Nanobody mutations against a Bacillus Aha1 family protein

The target is an Activator of Hsp90 ATPase 1 family protein from Bacillus: MIAEIRKLTDGYIVKFERQFPYTAEEVWSVLTENSSFINIDILECQLNSVLEFTWDKDRVRFEIHNEENGTLLLLKEYIHELTDHTPRDVAGWHICLNLFSFVLEGEEKEFSKDEWQQWFEIYKDKIHEVRG

The starting nanobody, numbered sequentially like the target, is: QVQLQESGGGLVQAGGSLRLSCAASGYIRRTLLMGWYRQAPGKEREFVAAIFFIGVKLYADSVKGRFTISRDNAKNTVYLQMNSLKPEDTAVYYCAAFSAIGFDPDYWGQGTQVTVSS

Folding the sequences together gives this model.
């Protein structure tokens, strides 16, 4: 699912939504037990529910919401200033979330440079629209 | 300052093992992927293995089943365990990090030599 991108008073928000037929604990395990935190300060950590951390000058917030037959994962990136790197960063999170599915399902998927390039172009256009 | 520092290279007989380490400095930012490339004499640098922010691991076909990538987040260090080494694994091994997924690495180490004798 493509991200929603919206201008805020003090920057921008990029919001992804993903639904999984897995428990909050399983989703949390992928986030916390397998993730790298190089040059990241944890801003908020609520077990099985919220993980927010710094991302260079910006912030990334994961929220896990229980649903009747699974979970809703939200990824929110709060961006102070749009740069030429922003579309790459957003496309990167999009792909990261797609890989989330394969980790949860126990499946392997070959990583496609063409898929990345396609999402990069899509987000480049969306970022341009929000500026303008 | 050095942003990625490799260690653990050396000379080993075929069938042996080595463990490479790559220590990341605090200067590396927005890192979604870290990994290893290698370059043999007269050849282009080629992908070996990588580990994503969320722990997904990728391997080149030539090393699957023999090499294992891992990391220790407390030490900001990525490892490459190389088993069942062959002479064709002889190369300079470079650590790499991507601040954005999908393209050339933004950060490269200086390289560590691995030599596998027959």
């Amino acid at each position: 699912m493509i991200a929603e991108i919206r201008k805020l008073t003090d920057g921008y928000i990029v919001k992804f939504e993903r639904q999984f037929p897995y428990t909050a604990e399983e989703v949390w395990s992928v986030l916390t037990e397998n993730s790298s935190f190089i040059n990241i300060d944890i801003l908020e950590c609520q077990l099985n529910s919220v993980l927010e951390f710094t991302w260079d000058k910006d912030r990334v917030r994961f929220e896990i919401h229980n649903e009747e037959n699974g979970t809703l994962l939200l990824l929110k990136e709060y961006i102070h200033e749009l740069t030429d790197h922003t579309p790459r960063d957003v496309a990167g999170w999009h792909i990261c979330l797609n890989l989330f599915s394969f980790v949860l399902e126990g499946e392997e998927k070959e990583f496609s440079k063409d898929e990345w390039q396609q999402w990069f172009e899509i987000y480049k256009d969306k970022i341009h629209e929000v500026r303008g | 300052q050095v942003q990625l520092q490799e260690s653990g290279g050396g000379l080993v007989q075929a069938g042996g093992s080595l463990r490479l380490s790559c220590a990341a400095s605090g200067y590396i930012r927005r890192t979604l992927l870290m990994g290893w490339y290698r370059q043999a004499p007269g050849k282009e640098r080629e992908f070996v293995a990588a580990i994503f922010f969320i722990g997904v691991k990728l391997y080149a076909d030539s090393v699957k089943g023999r090499f294992t990538i891992s990391r220790d987040n407390a030490k900001n260090t990525v490892y490459l365990q190389m088993n069942s080494l062959k002479p064709e694994d002889t190369a300079v091994y470079y650590c790499a990090a991507f601040s954005a997924i999908g393209f050339d690495p933004d950060y490269w180490g200086q390289g560590t030599q691995v030599t596998v004798s027959s």

All structures and binding effects here are model predictions, not experimental findings.

Problem: How does the starting baseline respond to mutating Gly26 to Asp in CDR1 and Gly102 to Arg in CDR3?

Solution: The design ranks far worse. Gly26 originally makes a backbone hydrogen bond to target Asn39, while Gly102 grazes target Phe111, Lys113 and Trp116. The mutant has no reliably modelled placement, so contacts cannot show which mutation is responsible.

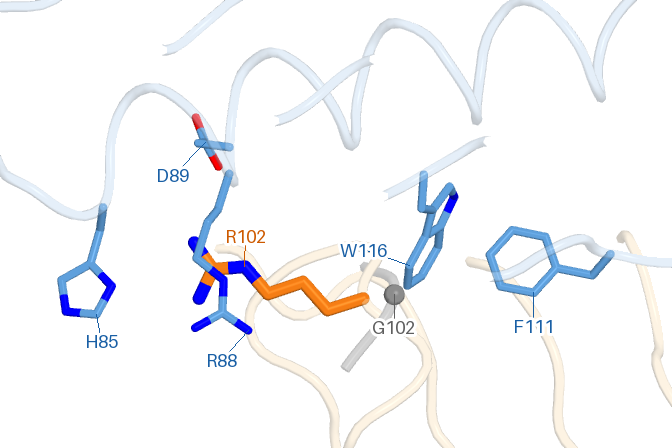
Gly102 to Arg, overlaid on the baseline pose near target Arg88, Phe111 and Trp116, with the old side chain gray, the new one orange and target residues blue. Only one of the repeated predictions is pictured each time, with dashes for its possible hydrogen bonds; a bond that most other predictions lack is treated as absent in the text.

Problem: What follows from mutating the binder's Phe53 to Glu in CDR2?

Solution: This is predicted to be harmful. The ring lies against target Ser35, Phe37, Phe53 and Trp93, whereas Glu keeps only Phe37. A charge probably suits these aromatic surroundings poorly.

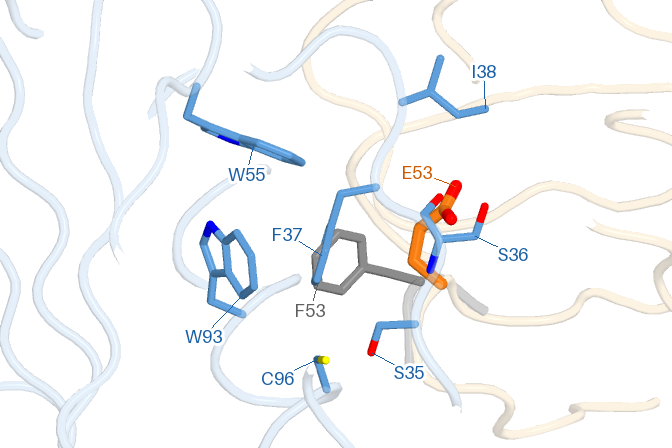
Phe53 to Glu near target Ser35, Phe37 and Trp93.

Problem: How does Ile54 to Asp, also in CDR2, fare?

Solution: It is expected to reduce affinity. Ile touches target Cys96, Leu99 and Phe100, but Asp retains just Phe100, suggesting that this hydrophobic patch needs a nonpolar partner.

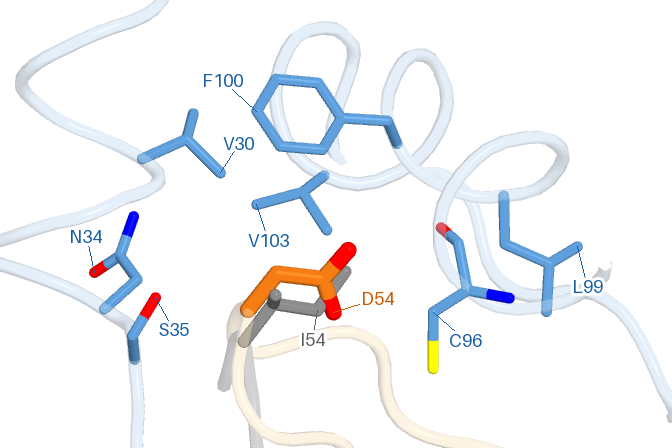
Ile54 to Asp near target Cys96, Leu99 and Phe100.

Problem: What about Leu32 to Val in CDR1 together with Phe53 to Tyr?

Solution: The pair ranks far worse. Leu32 normally rests on target Trp55, Gly92 and Trp93, the last shared with binder Phe53. No dependable complex emerges for the mutant. Shortening one side chain or adding a hydroxyl to the other could each disturb this cluster.

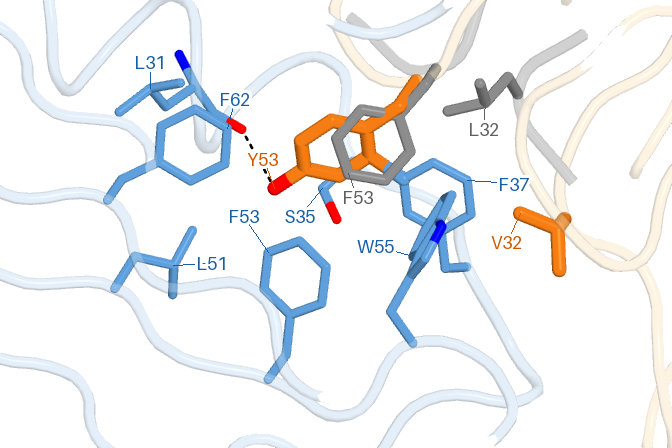
Phe53 to Tyr and Leu32 to Val near target Phe37, Phe53 and Trp55.

Problem: What is the effect of Arg29 to Tyr in CDR1 with Val56 to Ser in CDR2?

Solution: The combination is expected to enhance affinity and becomes the baseline. Tyr29 gives up a salt bridge to target Asp56 but lies against both Asp56 and Asn39. Ser56 only skims target Leu99, which Val contacts more fully. The salt bridge appears dispensable, though neither mutation can be credited alone.

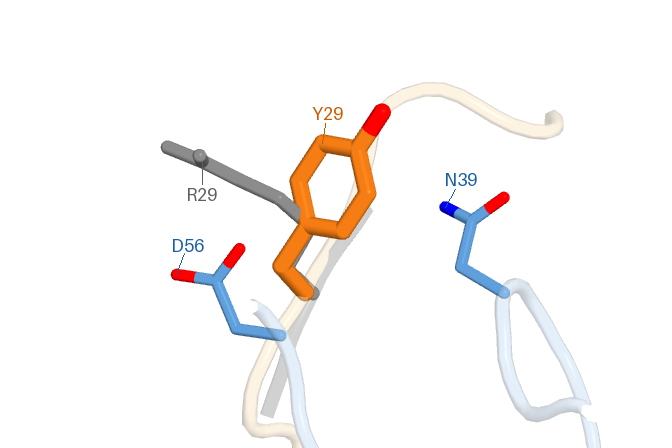
Arg29 to Tyr beside target Asn39 and Asp56.

Problem: How do Leu32 to Tyr and, in CDR3, Asp106 to Gln compare with this baseline?

Solution: They are predicted to be very damaging. Tyr32 keeps the Leu contacts and adds hydrogen bonds to target Asp89 and Trp93. Gln106, however, loses Asp's hydrogen bond to target His85 and salt bridge to Arg88. Either that loss or the cost of burying a bulky polar ring may outweigh the new bonds.

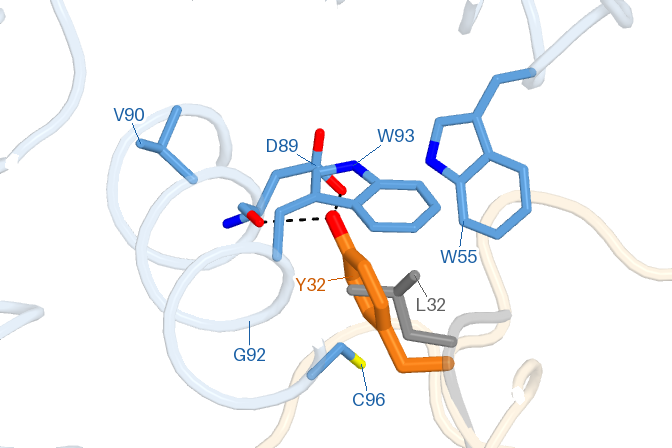
Leu32 to Tyr near target Trp55, Asp89 and Trp93.

Problem: What happens with Phe52 to Tyr and Ile54 to Leu in CDR2?

Solution: This design ranks better, and both mutations enter the baseline. Tyr52 keeps target Cys96 and Leu99, trading Ile95 and Trp116 for Phe111. Leu54 adds target Leu97 to Cys96 and Phe100. Its different branching may fit the patch more closely, but the two effects are not separated.

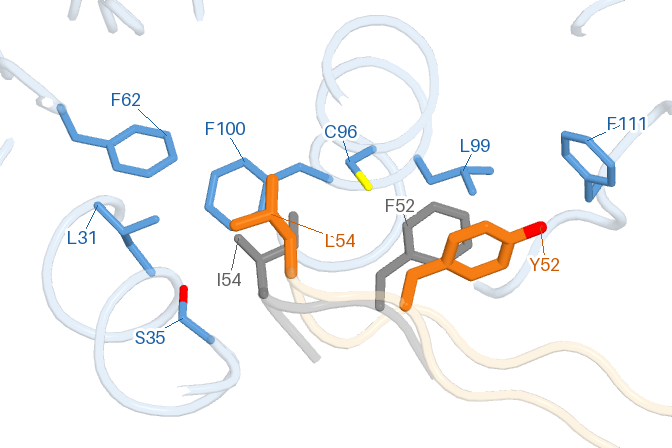
Ile54 to Leu and Phe52 to Tyr near target Cys96, Leu99, Phe100 and Phe111.

Problem: How does the binder's Phe53 to His fare?

Solution: A large reduction in affinity is expected. His keeps a backbone hydrogen bond to target Ser36 and contacts with Trp55 and Trp93, but loses target Ser35, Ile40 and Phe53. Its polar ring seems ill suited to this pocket.

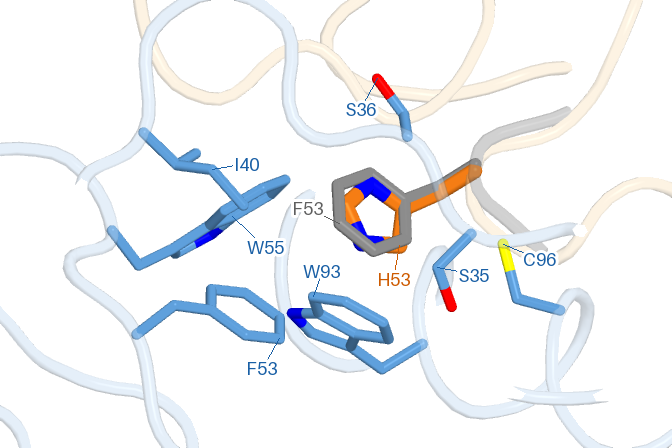
Phe53 to His near target Ser36, Ile40, Trp55 and Trp93.

Problem: What does mutating the binder's Phe53 to Ile do?

Solution: It is predicted to be highly advantageous and joins the baseline. Ile retains target Trp55, Trp93 and the Ser36 bond, exchanges Ile40 and Phe53 for Phe37 and Cys96, and adds a backbone hydrogen bond to Ser35. Binder Ala24 and Thr31 also reach target Ile38. A smaller nonpolar side chain may let the loops settle better.

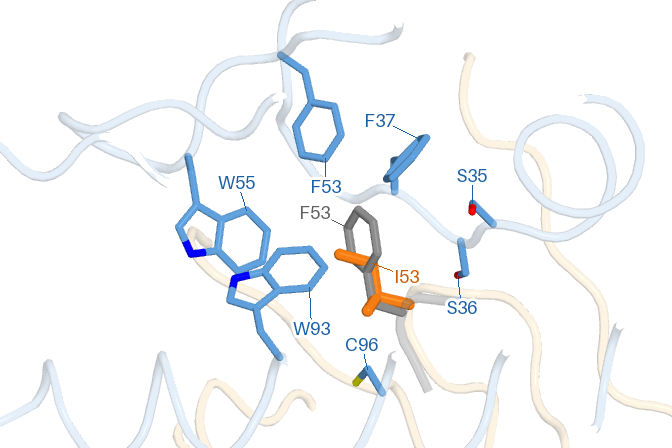
Phe53 to Ile near target Phe37, Trp55, Trp93 and Cys96.

Problem: What comes of Gly26 to Arg with Tyr29 to Thr in CDR1?

Solution: The pair is predicted to be tolerated, ranking about level, and the baseline stays. Arg26, like Gly, only brushes target Asn39. Thr29 loses Asn39 but keeps Asp56. Both positions appear to allow some variety.

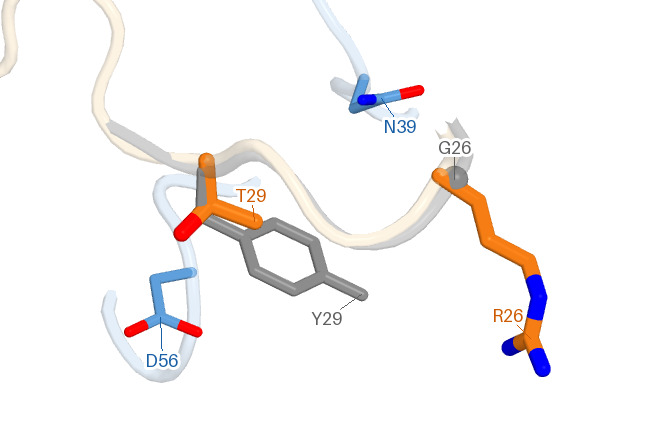
Tyr29 to Thr and Gly26 to Arg near target Asn39 and Asp56.

Problem: How does Tyr52 to Gly affect the design?

Solution: It ranks far worse. Tyr rests against target Leu99, while Gly makes only a glancing contact with Phe37. Removing the ring probably uncovers hydrophobic surface and loosens CDR2.

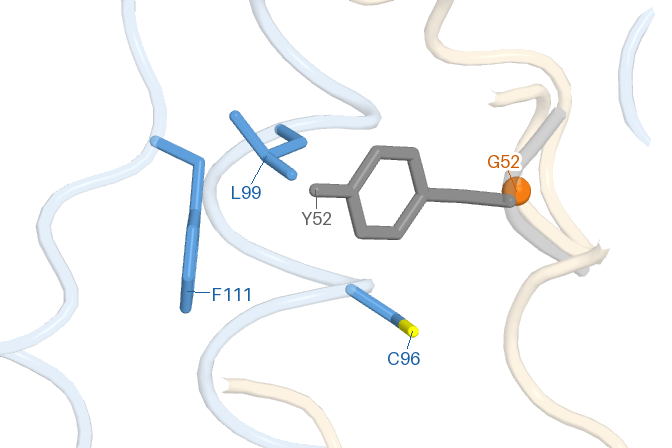
Tyr52 to Gly near target Cys96, Leu99 and Phe111.

Problem: What about Leu32 to Ser combined with Gly102 to Gln?

Solution: The prediction is that they are very harmful. Leu contacts target Trp55, Gly92, Trp93 and Cys96, whereas Ser scarcely reaches Trp55 and Cys96. Position 102 swaps a faint contact with target Trp116 for one with Arg88, and binder Ser99 loses its bonds to target His85. Lost hydrophobic contact is a plausible cause, though Gln102 may contribute.

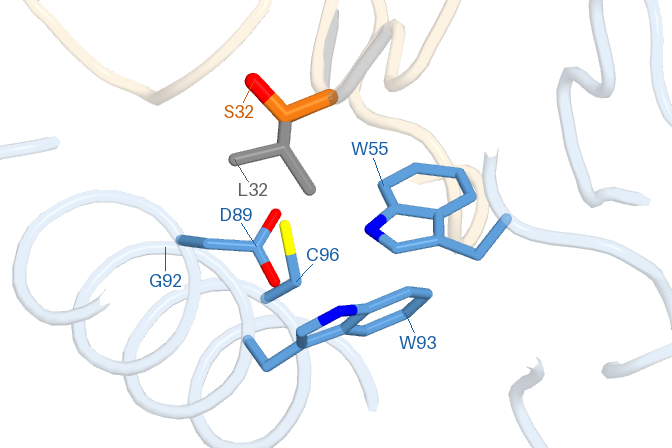
Leu32 to Ser near target Trp55, Gly92, Trp93 and Cys96.

Problem: What is the result of Leu54 to Tyr?

Solution: Affinity is expected to drop sharply. Leu nestles among target Phe62, Trp93, Cys96, Leu97 and Phe100, while the Tyr design cannot be placed with confidence. The pocket is probably too tight for a large, polar-tipped ring.

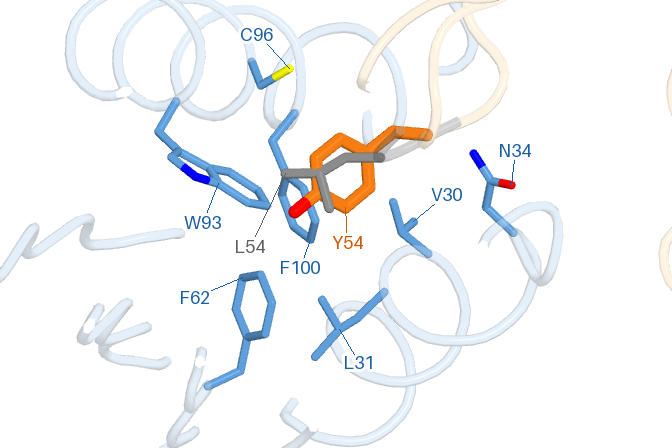
Leu54 to Tyr near target Phe62, Trp93, Cys96 and Phe100.

Problem: How does Gly55 to Tyr in CDR2 compare?

Solution: It ranks far worse. Gly lightly touches target Asn34, Ser35 and Val103. Tyr gains contact with target Glu33 and Asn34, but binder Ile51 loses target Ser36 and Thr31 loses Ile38. The loop may need glycine's small size or backbone freedom.

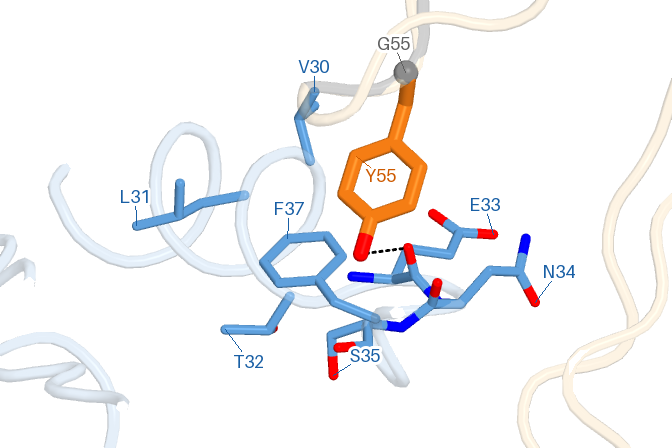
Gly55 to Tyr near target Glu33, Asn34 and Ser35.

Problem: What happens when Ile53 is mutated to Ala?

Solution: This is predicted to be harmless, with no clear gain, so Ile stays. Ala keeps target Trp93 and the Ser36 backbone bond but loses Ser35, Phe37, Trp55 and Cys96. Binder Leu54 picks up Phe37, perhaps compensating. Being compact and nonpolar seems to matter more here than filling the pocket.

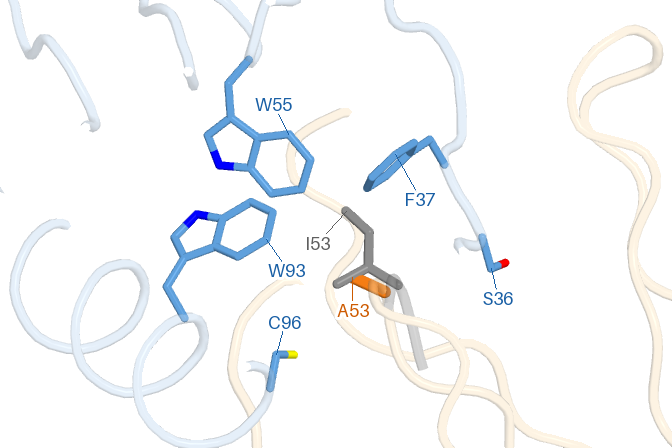
Ile53 to Ala near target Ser36, Phe37 and Trp93.

Problem: What is the effect of Thr31 to Glu in CDR1?

Solution: It is predicted to be severely damaging. Thr sits against target Ile38, while Glu merely grazes Ser36, Ile38 and Trp55. Binder Ala24 also loses Ile38, and Ser25 and Ile28 lose backbone bonds to target Asn39. A long charged side chain likely disrupts the fit along this target loop.

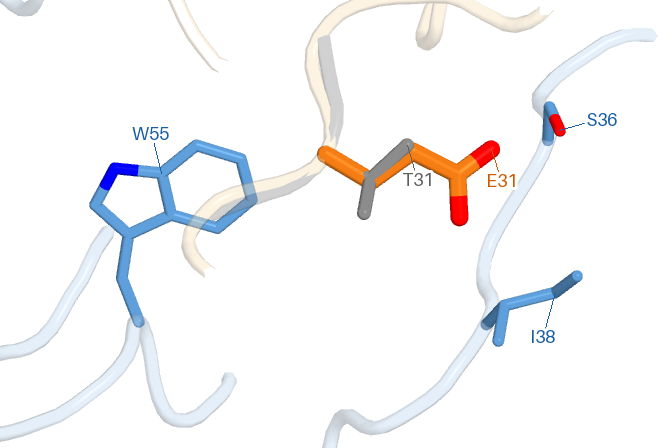
Thr31 to Glu near target Ser36, Ile38 and Trp55.

The best design overall ranks far better than the start and has a confidently predicted interface. It carries Arg29 to Tyr, Phe52 to Tyr, Phe53 to Ile, Ile54 to Leu and Val56 to Ser: QVQLQESGGGLVQAGGSLRLSCAASGYIYRTLLMGWYRQAPGKEREFVAAIYILGSKLYADSVKGRFTISRDNAKNTVYLQMNSLKPEDTAVYYCAAFSAIGFDPDYWGQGTQVTVSS

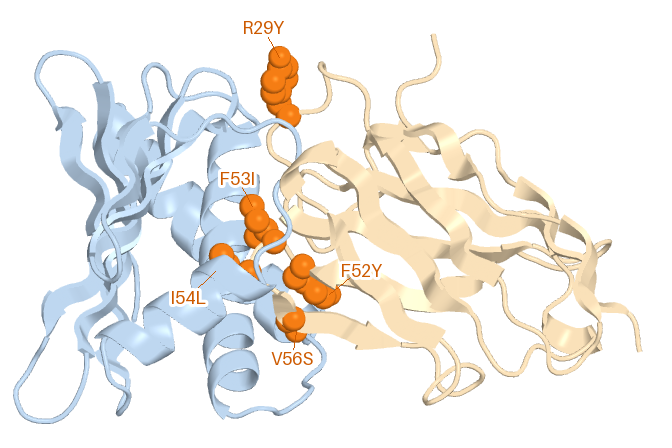
The final complex, with the target pale blue, the binder pale orange and side chains that differ from the start as orange spheres.

The predictions favor a binder that meets the hydrophobic surface around target Trp55, Trp93, Cys96 and Phe100 with modestly sized nonpolar side chains: Ile or Ala at 53, Leu at 54 and probably Leu at 32, which is only ever mutated alongside another position. They also favor an aromatic ring at binder position 52 over target Leu99, Gly at 55, and Thr at 31 against target Ile38.

Binder Arg30 forms salt bridges with target Asp56, Asp58, Glu77 and Asp89, while Ile101 and Phe103 cover the region around target Phe111, Trp116 and Phe120, but none of the three is tested by mutation. Binder positions 26 and 29 look more permissive. The predictions argue against charge at 31, 53 or 54, rings at 53, 54 or 55, and removing the side chain at 52.